Researcher: The target is an NTP transferase domain-containing protein from an Acidimicrobiia bacterium: MSTVGLIVAGGDSTRMGRDKASVEIAGRTFVSWVADALSVVADRIVVAGRSATVDGFETIPDPDFSVRGPLAGLAALAGTAPTERVTLVVAIDQPFVRAETLALLQAHCDDLPVVPVDDGTRQVTCMAYPSGLLHAASEEAGAGGSLQTLLERVGCVEVTEQMWAEWGEDGRSWRSLDTPDDVAHAIEVYGV

The starting design is a 64-residue minibinder: NERRREALFAFIELLILYLRGEITEEEFRERFEKLKEEYGPEGIGKYMEKMAARAEKYVYERRQ

Predicted starting complex, target first:
Amino acid sequence: MSTVGLIVAGGDSTRMGRDKASVEIAGRTFVSWVADALSVVADRIVVAGRSATVDGFETIPDPDFSVRGPLAGLAALAGTAPTERVTLVVAIDQPFVRAETLALLQAHCDDLPVVPVDDGTRQVTCMAYPSGLLHAASEEAGAGGSLQTLLERVGCVEVTEQMWAEWGEDGRSWRSLDTPDDVAHAIEVYGV
Amino acid sequence: NERRREALFAFIELLILYLRGEITEEEFRERFEKLKEEYGPEGIGKYMEKMAARAEKYVYERRQ
Repeated sequence: MSTVGLIVAGGDSTRMGRDKASVEIAGRTFVSWVADALSVVADRIVVAGRSATVDGFETIPDPDFSVRGPLAGLAALAGTAPTERVTLVVAIDQPFVRAETLALLQAHCDDLPVVPVDDGTRQVTCMAYPSGLLHAASEEAGAGGSLQTLLERVGCVEVTEQMWAEWGEDGRSWRSLDTPDDVAHAIEVYGV
Repeated sequence: NERRREALFAFIELLILYLRGEITEEEFRERFEKLKEEYGPEGIGKYMEKMAARAEKYVYERRQ
């Protein structure tokens, strides 16, 4: 088994994503926090949605489609023909992502994506995606589709709240920090 | 196969206890050796050795 960590920096707001990448918690950038958690599980880490390196990490630009976010990142990765069996997808603005949750996501990932569900919403910015389906992500992106449509078509394993709560997860792994107030609140709740 | 999957989840459970700080690094290493004895090289391979080493580094750096 081998895993690549894909940090998604080029979501719906590329400029906002780049600004968020430079935000620091305890003197460390968002990308550094996300990469540290991924480093336990992943054999290599790639930042999607960027042309130049970010904190020394390998980057890949989003493809030349109108598609953005995790689907664009998966499509870009597909174009590199990765040899890893699993891709772990984490958005750059989720610095509280847990290494434990990432280890469990990839462990449950055989031939289908593994996606947490929180309050009825698939958390596609914190999921495991099997390399055997990267071609399907590339095709969906090229057709101008969406990750939600892709997951409905190929299927996925949904990790229910009961299940990820048993993992000790409390939702922090997919908690998006969009504003300084979000950062301050998250530090108060989760600690640093 | 089924035995490899069993070994994977046994290792992940152990890894999580260590990441949470519920067992010491010495206890983690000792229990990992027992898993290697139980499942053999077909069940516990290079992948898990790499994760164990990475987890130790991760925990050490966060203690600072």

Where does it sit?

Modeller: Binder helix 1 lies along the target's Ala99, Glu100, Leu104, Ala107 and His108, near Asp110. Helix 3 runs from the target's Met1 across Asp43, Val40 and Ser39 to Asp36 and Trp33. All structures and binding effects here are computed, not measured. Each round is compared with the reference, the best design so far.

Researcher: What does Tyr47Asp, in binder helix 3, do to binding?

Modeller: It strengthens predicted binding and becomes the reference. Tyrosine rests against the target's Met1 and Ser2 and hydrogen-bonds to Gln106. Aspartate keeps only Met1 but hydrogen-bonds to its backbone, so a short acidic group may suit this chain end better.

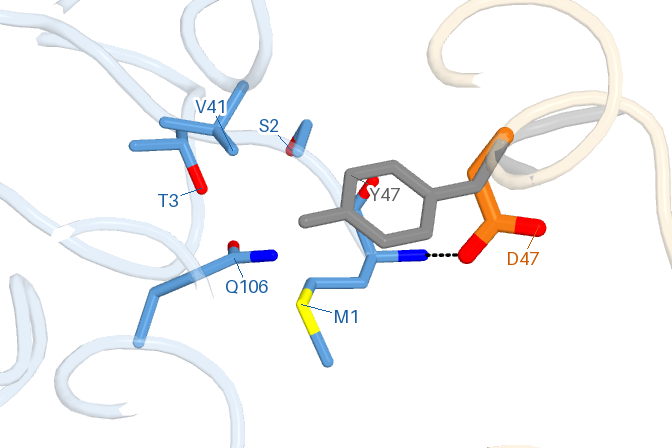
Tyr47Asp near target Met1, Ser2 and Gln106, with the old side chain gray, the new one orange and target residues blue. In every panel, a dashed line is a polar contact in that particular model; only those that persist from model to model count as bonds in the text.

Researcher: What does Ala55Gly, also in helix 3, do to affinity?

Modeller: It reduces predicted affinity. Either residue only grazes the target's Val40. Binder Ile12 gains target Ala103, while binder Arg62 loses Trp33. Glycine's flexibility may loosen the helix.

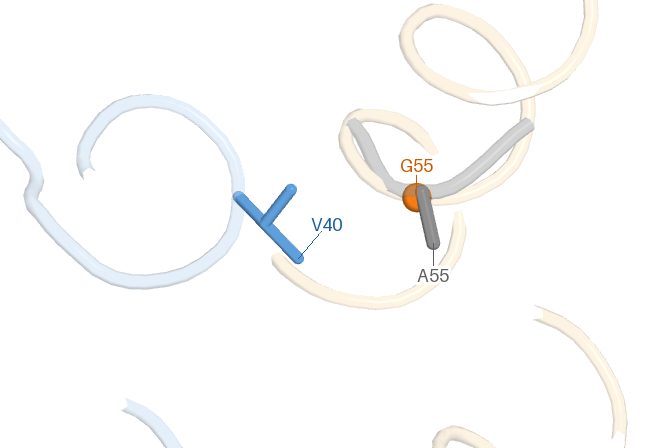
Ala55Gly beside target Val40.

Researcher: I need a binder at least as good as the reference. Does Leu8Gln with Phe9Tyr, in helix 1, clear that bar?

Modeller: No, it is predicted to fall short. Leucine lies against the target's Met1 and Ala107, and phenylalanine against Ala107 and His108. Their more polar replacements just brush Met1 and Ala107 respectively, and binder Asp47 loses its packing on Met1. Looser packing is the likely cost.

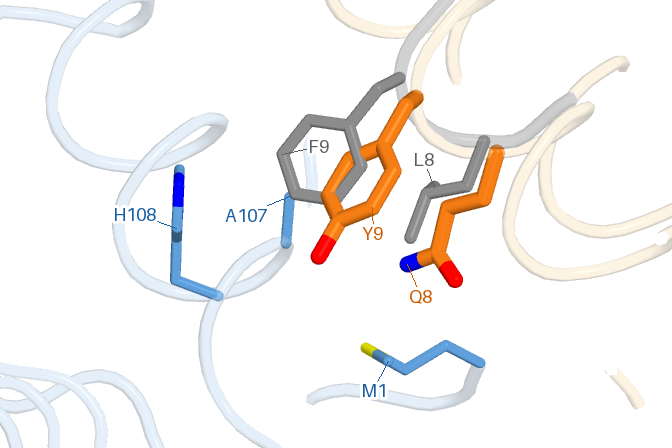
Leu8Gln and Phe9Tyr near target Met1, Ala107 and His108.

Researcher: Consider Arg54Asn in helix 3. Does it raise, lower or preserve binding?

Modeller: It roughly preserves predicted binding, so the reference stays. Arginine contacts the target's Ser39 and Val40 and forms a salt bridge with Asp43. Asparagine keeps Val40 and hydrogen-bonds to the Ser39 backbone, while binder Lys50 takes over the bridge. That may compensate, although binder Leu8 loses Met1.

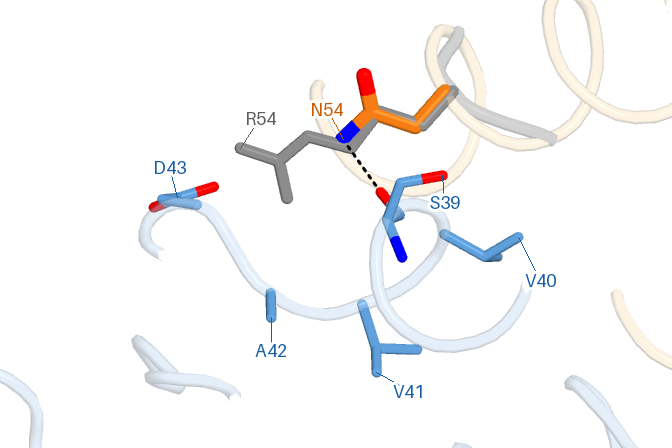
Arg54Asn near target Ser39, Val40 and Asp43.

Researcher: Is Leu8Ala with Asp47Tyr expected to enhance or reduce affinity?

Modeller: It is expected to reduce it greatly. Alanine loses leucine's hold on the target's Met1 and Ala107. Tyrosine gives up the Met1 backbone bond, yet touches Met1, Ser2 and Asp43 and hydrogen-bonds to Thr3 and the Val41 backbone. Added contacts need not mean a better design, though either mutation could be responsible.

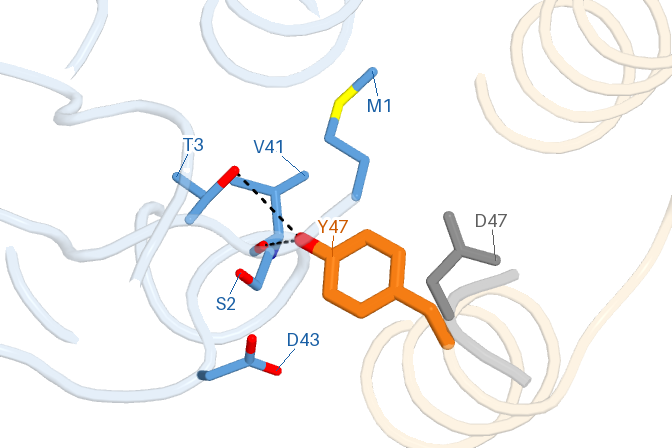
Asp47Tyr near target Met1, Ser2, Thr3, Val41 and Asp43.

Researcher: Is the Phe9Ile variant a weaker or stronger partner?

Modeller: Much weaker, the predictions say. The ring covers the target's Ala107 and His108, whereas isoleucine makes no lasting contact. Being hydrophobic is apparently not enough without the ring's reach and shape.

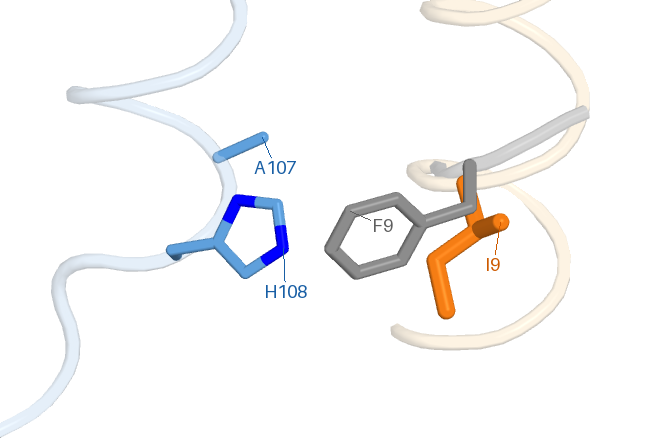
Phe9Ile beside target Ala107 and His108.

Researcher: What does Arg54Gln do to binding?

Modeller: It sharply weakens predicted binding. Glutamine still lies against the target's Ser39 and Val40 but loses the Asp43 salt bridge. Unlike with asparagine, no backbone bond or substitute bridge appears, which may explain the difference.

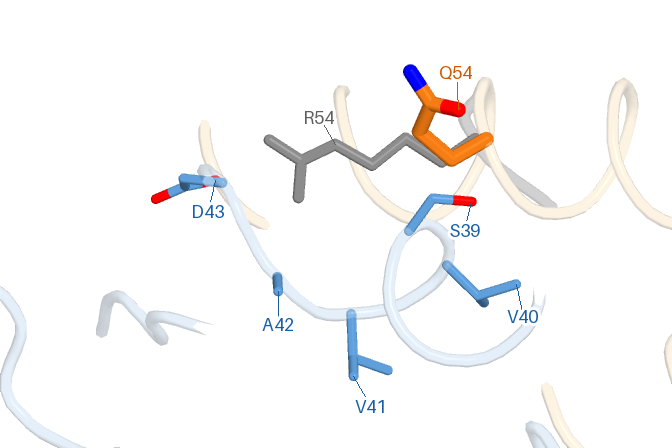
Arg54Gln near target Ser39, Val40 and Asp43.

Researcher: What does Leu19Phe, in helix 1, do to affinity when paired with Asp47Ala?

Modeller: The pair greatly reduces computed affinity. Leucine meets the target's Ala99 and Glu100, and phenylalanine trades Ala99 for Val40. Alanine loses the Met1 backbone bond and hardly reaches that residue, while binder Arg54 slips off Ser39. The mutations' separate effects are unknown.

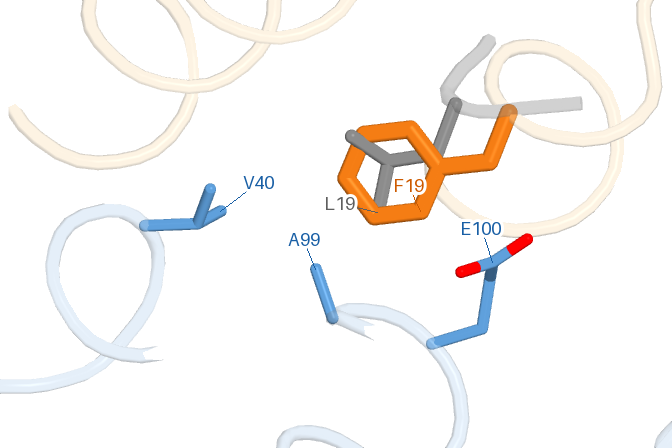
Leu19Phe near target Val40, Ala99 and Glu100.

Researcher: Does Ala55Leu at least match the reference?

Modeller: No, it is predicted to fall far short. Leucine presses on the target's Val40, which alanine only skims. Binder Arg54 gains a Ser39 backbone bond but loses Val40, and binder Arg62 loses Trp33. The extra bulk may displace helix 3.

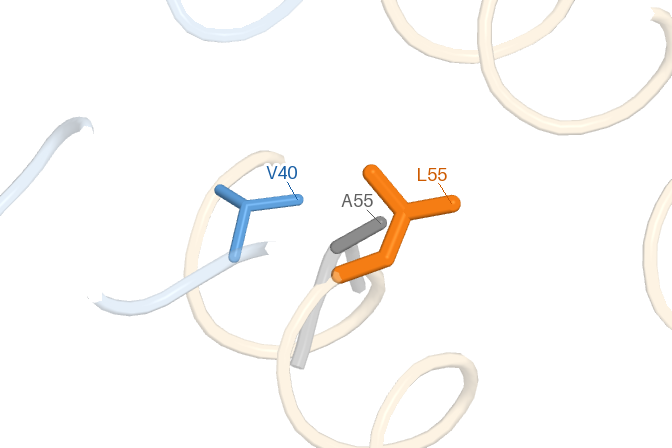
Ala55Leu beside target Val40.

Researcher: Does Ile16Met, in helix 1, raise, lower or preserve binding?

Modeller: It lowers modelled binding substantially. Methionine keeps isoleucine's contacts with the target's Glu100 and Leu104 and adds Trp167, so contacts don't explain the drop. Perhaps the stiffer, branched side chain fits better.

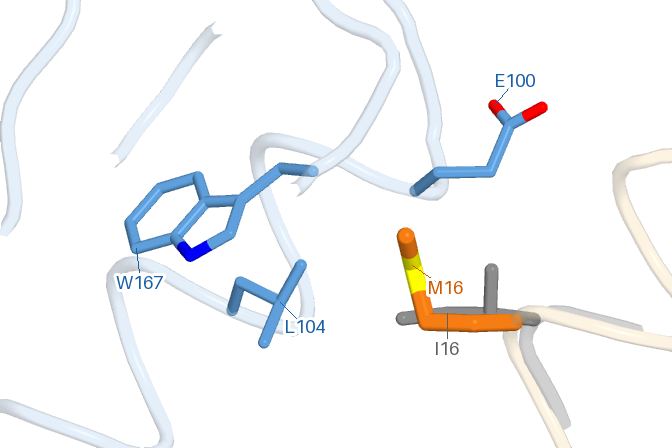
Ile16Met near target Glu100, Leu104 and Trp167.

Researcher: Should Ile16Tyr with Leu19Gln enhance or reduce affinity?

Modeller: A large reduction is expected. The original residues cover the target's Ala99, Glu100 and Leu104, but the variant has no reliable placement, so its contacts are unknown. Added bulk and polarity may disrupt this patch.

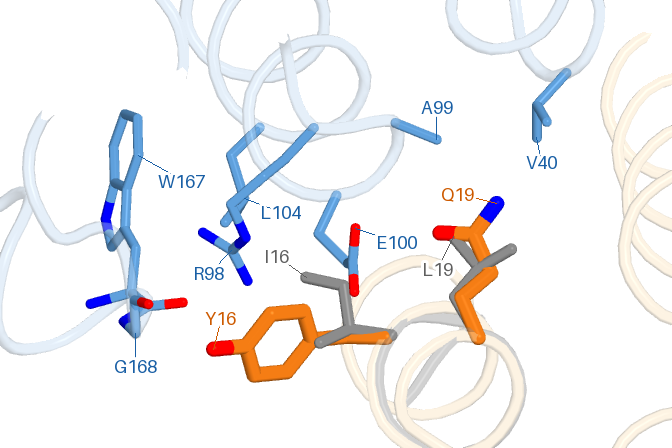
Ile16Tyr and Leu19Gln, laid onto the earlier design's pose, near target Ala99, Glu100 and Leu104.

Researcher: Does Phe9Tyr alone make a weaker or stronger partner?

Modeller: Weaker, by prediction. Tyrosine only brushes the target's Ala107 and His108, where phenylalanine sits snugly. The added hydroxyl seems hard to accommodate, and may have contributed when paired with Leu8Gln.

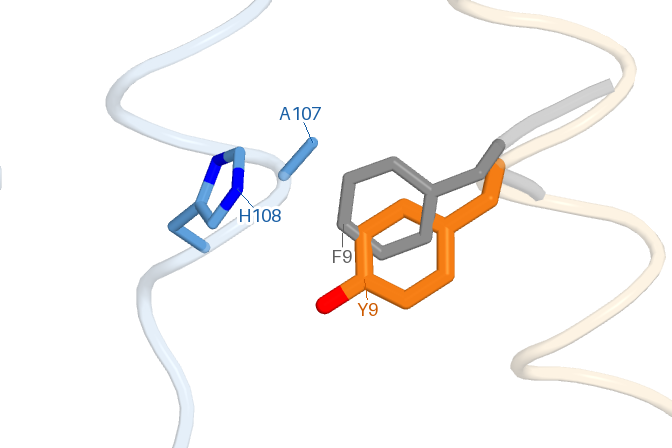
Phe9Tyr beside target Ala107 and His108.

Researcher: What does Leu8Lys do to binding, together with Glu61Arg in helix 3?

Modeller: The pair strengthens predicted binding, and both mutations join Asp47 in the new reference. Lysine keeps leucine's packing on the target's Met1 and Ala107, adding a hydrogen bond to the Ala107 backbone and a salt bridge with Asp110. Glu61 has no stable contact, whereas arginine pairs with target Asp36 and hydrogen-bonds to Ser39. Both put positive charge beside an aspartate, a plausible benefit, though neither can be credited alone.

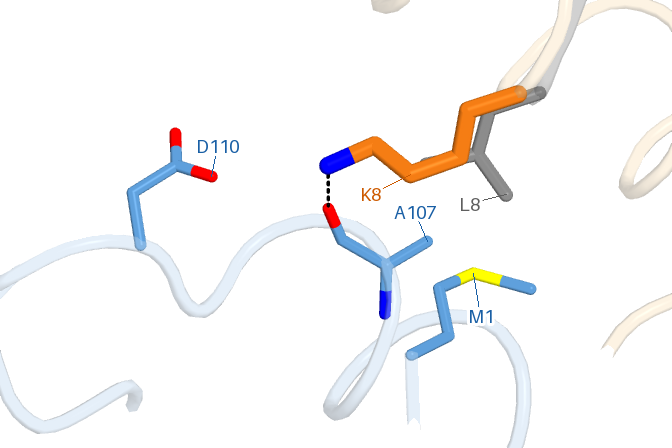
Leu8Lys near target Met1, Ala107 and Asp110.

Researcher: What do Met51Leu and Arg54Ser, in helix 3, do to affinity?

Modeller: They reduce predicted affinity steeply. Methionine spans the target's Met1 and Val41, but leucine keeps only Val41. Serine loses the Asp43 bridge and scarcely meets Ser39 or Val40. Both side chains may be too short, even though binder Leu15 picks up Val40.

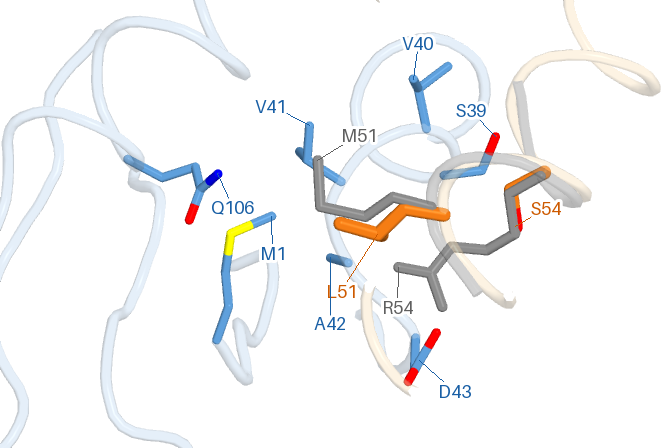
Met51Leu and Arg54Ser near target Met1, Ser39, Val40, Val41 and Asp43.

Researcher: Does Ile12Val with Leu19Glu, in helix 1, equal or beat the reference?

Modeller: No, it is predicted to fall far below. Position 12 keeps the target's Leu104 but trades Ala107 for Glu100. Leu19's packing on Val40, Ala99 and Glu100 gives way to a negative charge beside Glu100. The binder shifts, and its Lys8 loses the Asp110 bridge and Ala107 backbone bond. Repulsion could drive this, but the smaller valine may contribute.

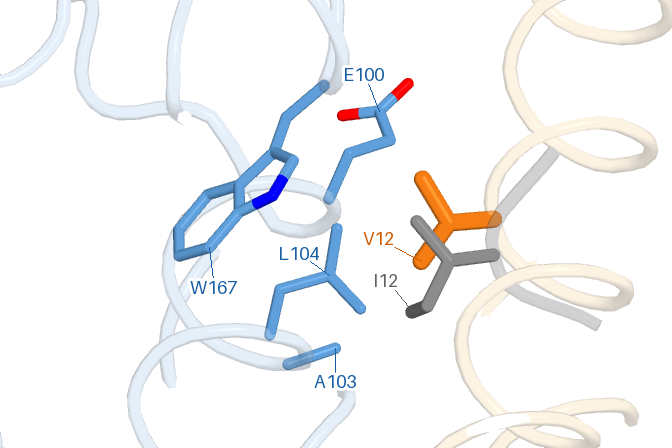
Ile12Val near target Glu100, Ala103 and Leu104, with the old binder laid onto the new pose.

Researcher: Consider Met48Trp with Tyr58Gln, in helix 3. Is binding raised, lowered or preserved?

Modeller: Lowered greatly, in the predictions. Tryptophan contacts the target's Met1, as methionine does. Tyrosine spans Asp36, Val40 and Ala99, while glutamine packs only against Val40 and hydrogen-bonds to the Asp36 backbone. Binder Leu19 also loses Ala99, and Arg61 its Ser39 bond. The ring may support its neighbours, though tryptophan's bulk could also matter.

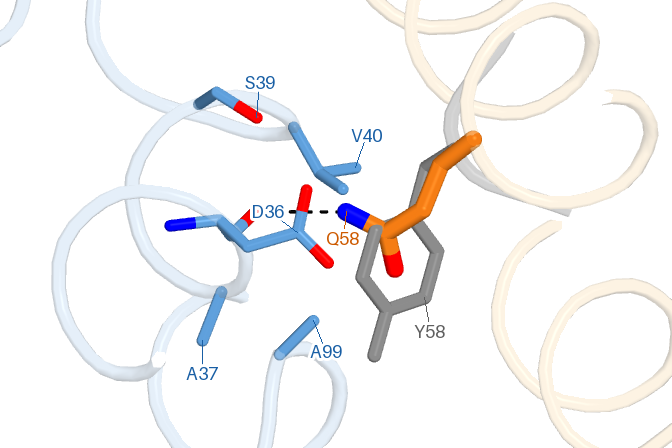
Tyr58Gln near target Asp36, Val40 and Ala99.

Researcher: Is Lys8Leu with Asp47Tyr expected to be enhancing or reducing?

Modeller: It is expected to reduce affinity. Leucine retains only the target's Ala107 packing, without lysine's polar bonds, and tyrosine swaps the Met1 backbone bond for one to Gln106. Those lost bonds probably matter, since Arg61 alone does not sustain the reference's level.

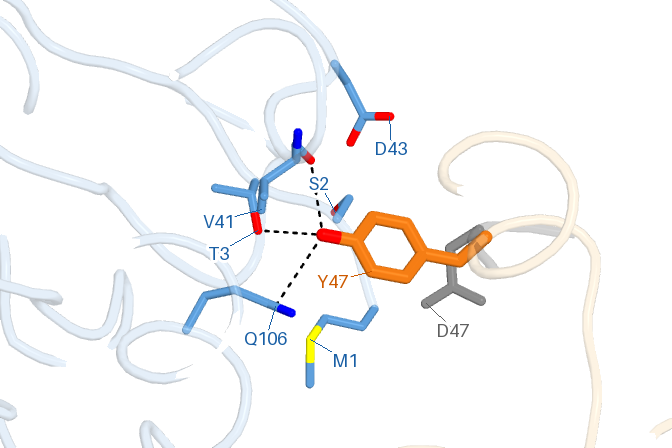
Asp47Tyr near target Met1 and Gln106.

Researcher: Is Lys8Arg with Tyr58Val a weaker or stronger partner?

Modeller: It is predicted to be weaker. Arginine reproduces lysine's contacts with the target's Met1, Ala107 and Asp110, while valine keeps only Val40. Binder Asp47 gains Ser2, but Leu19 again loses Ala99, and Arg61 its Ser39 bond. This points to the missing ring without isolating it.

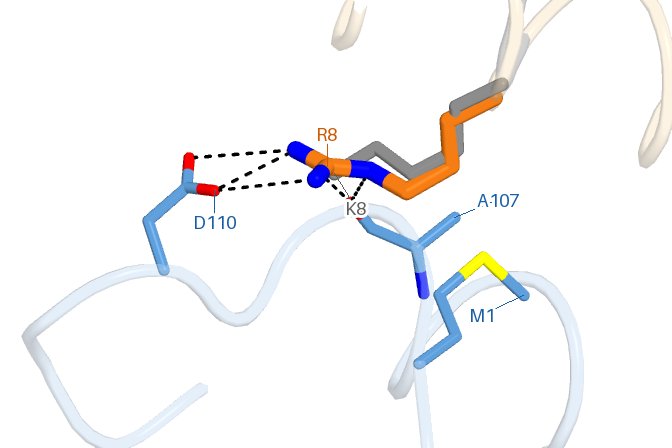
Lys8Arg near target Met1, Ala107 and Asp110.

Researcher: Which design is best overall?

Modeller: The one carrying Tyr47Asp, Leu8Lys and Glu61Arg, predicted to bind far better than the start, with a confidently modelled interface: NERRREAKFAFIELLILYLRGEITEEEFRERFEKLKEEYGPEGIGKDMEKMAARAEKYVYRRRQ

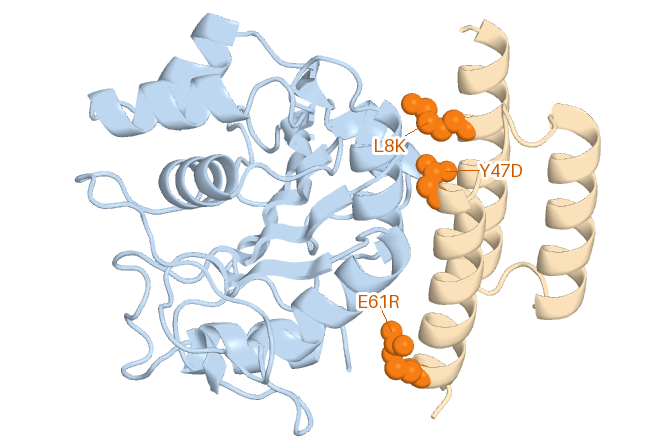
The final complex, target pale blue and binder pale orange, with side chains that differ from the start as orange spheres.

Researcher: What does this target want from a binder?

Modeller: The predictions favor close-fitting nonpolar side chains on helix 1: Phe9 against the target's Ala107 and His108, Ile12 and Ile16 on Leu104, and Leu19 by Ala99. On helix 3 they favor a small Ala55, Tyr58 over target Val40, and Met51 across Met1 and Val41. The evidence for binder positions 12, 19, 51 and 58 comes only from paired mutations.

Around that packing, they favor Asp47 at the target's Met1 backbone and positive charges facing its aspartates: Lys8 to Asp110, Arg61 to Asp36, and Arg54 to Asp43, where Asn54 does about as well with Lys50 bridging instead. They disfavor isoleucine or tyrosine at 9, methionine at 16, glutamine at 54, glycine or leucine at 55, and probably negative charge beside the target's Glu100.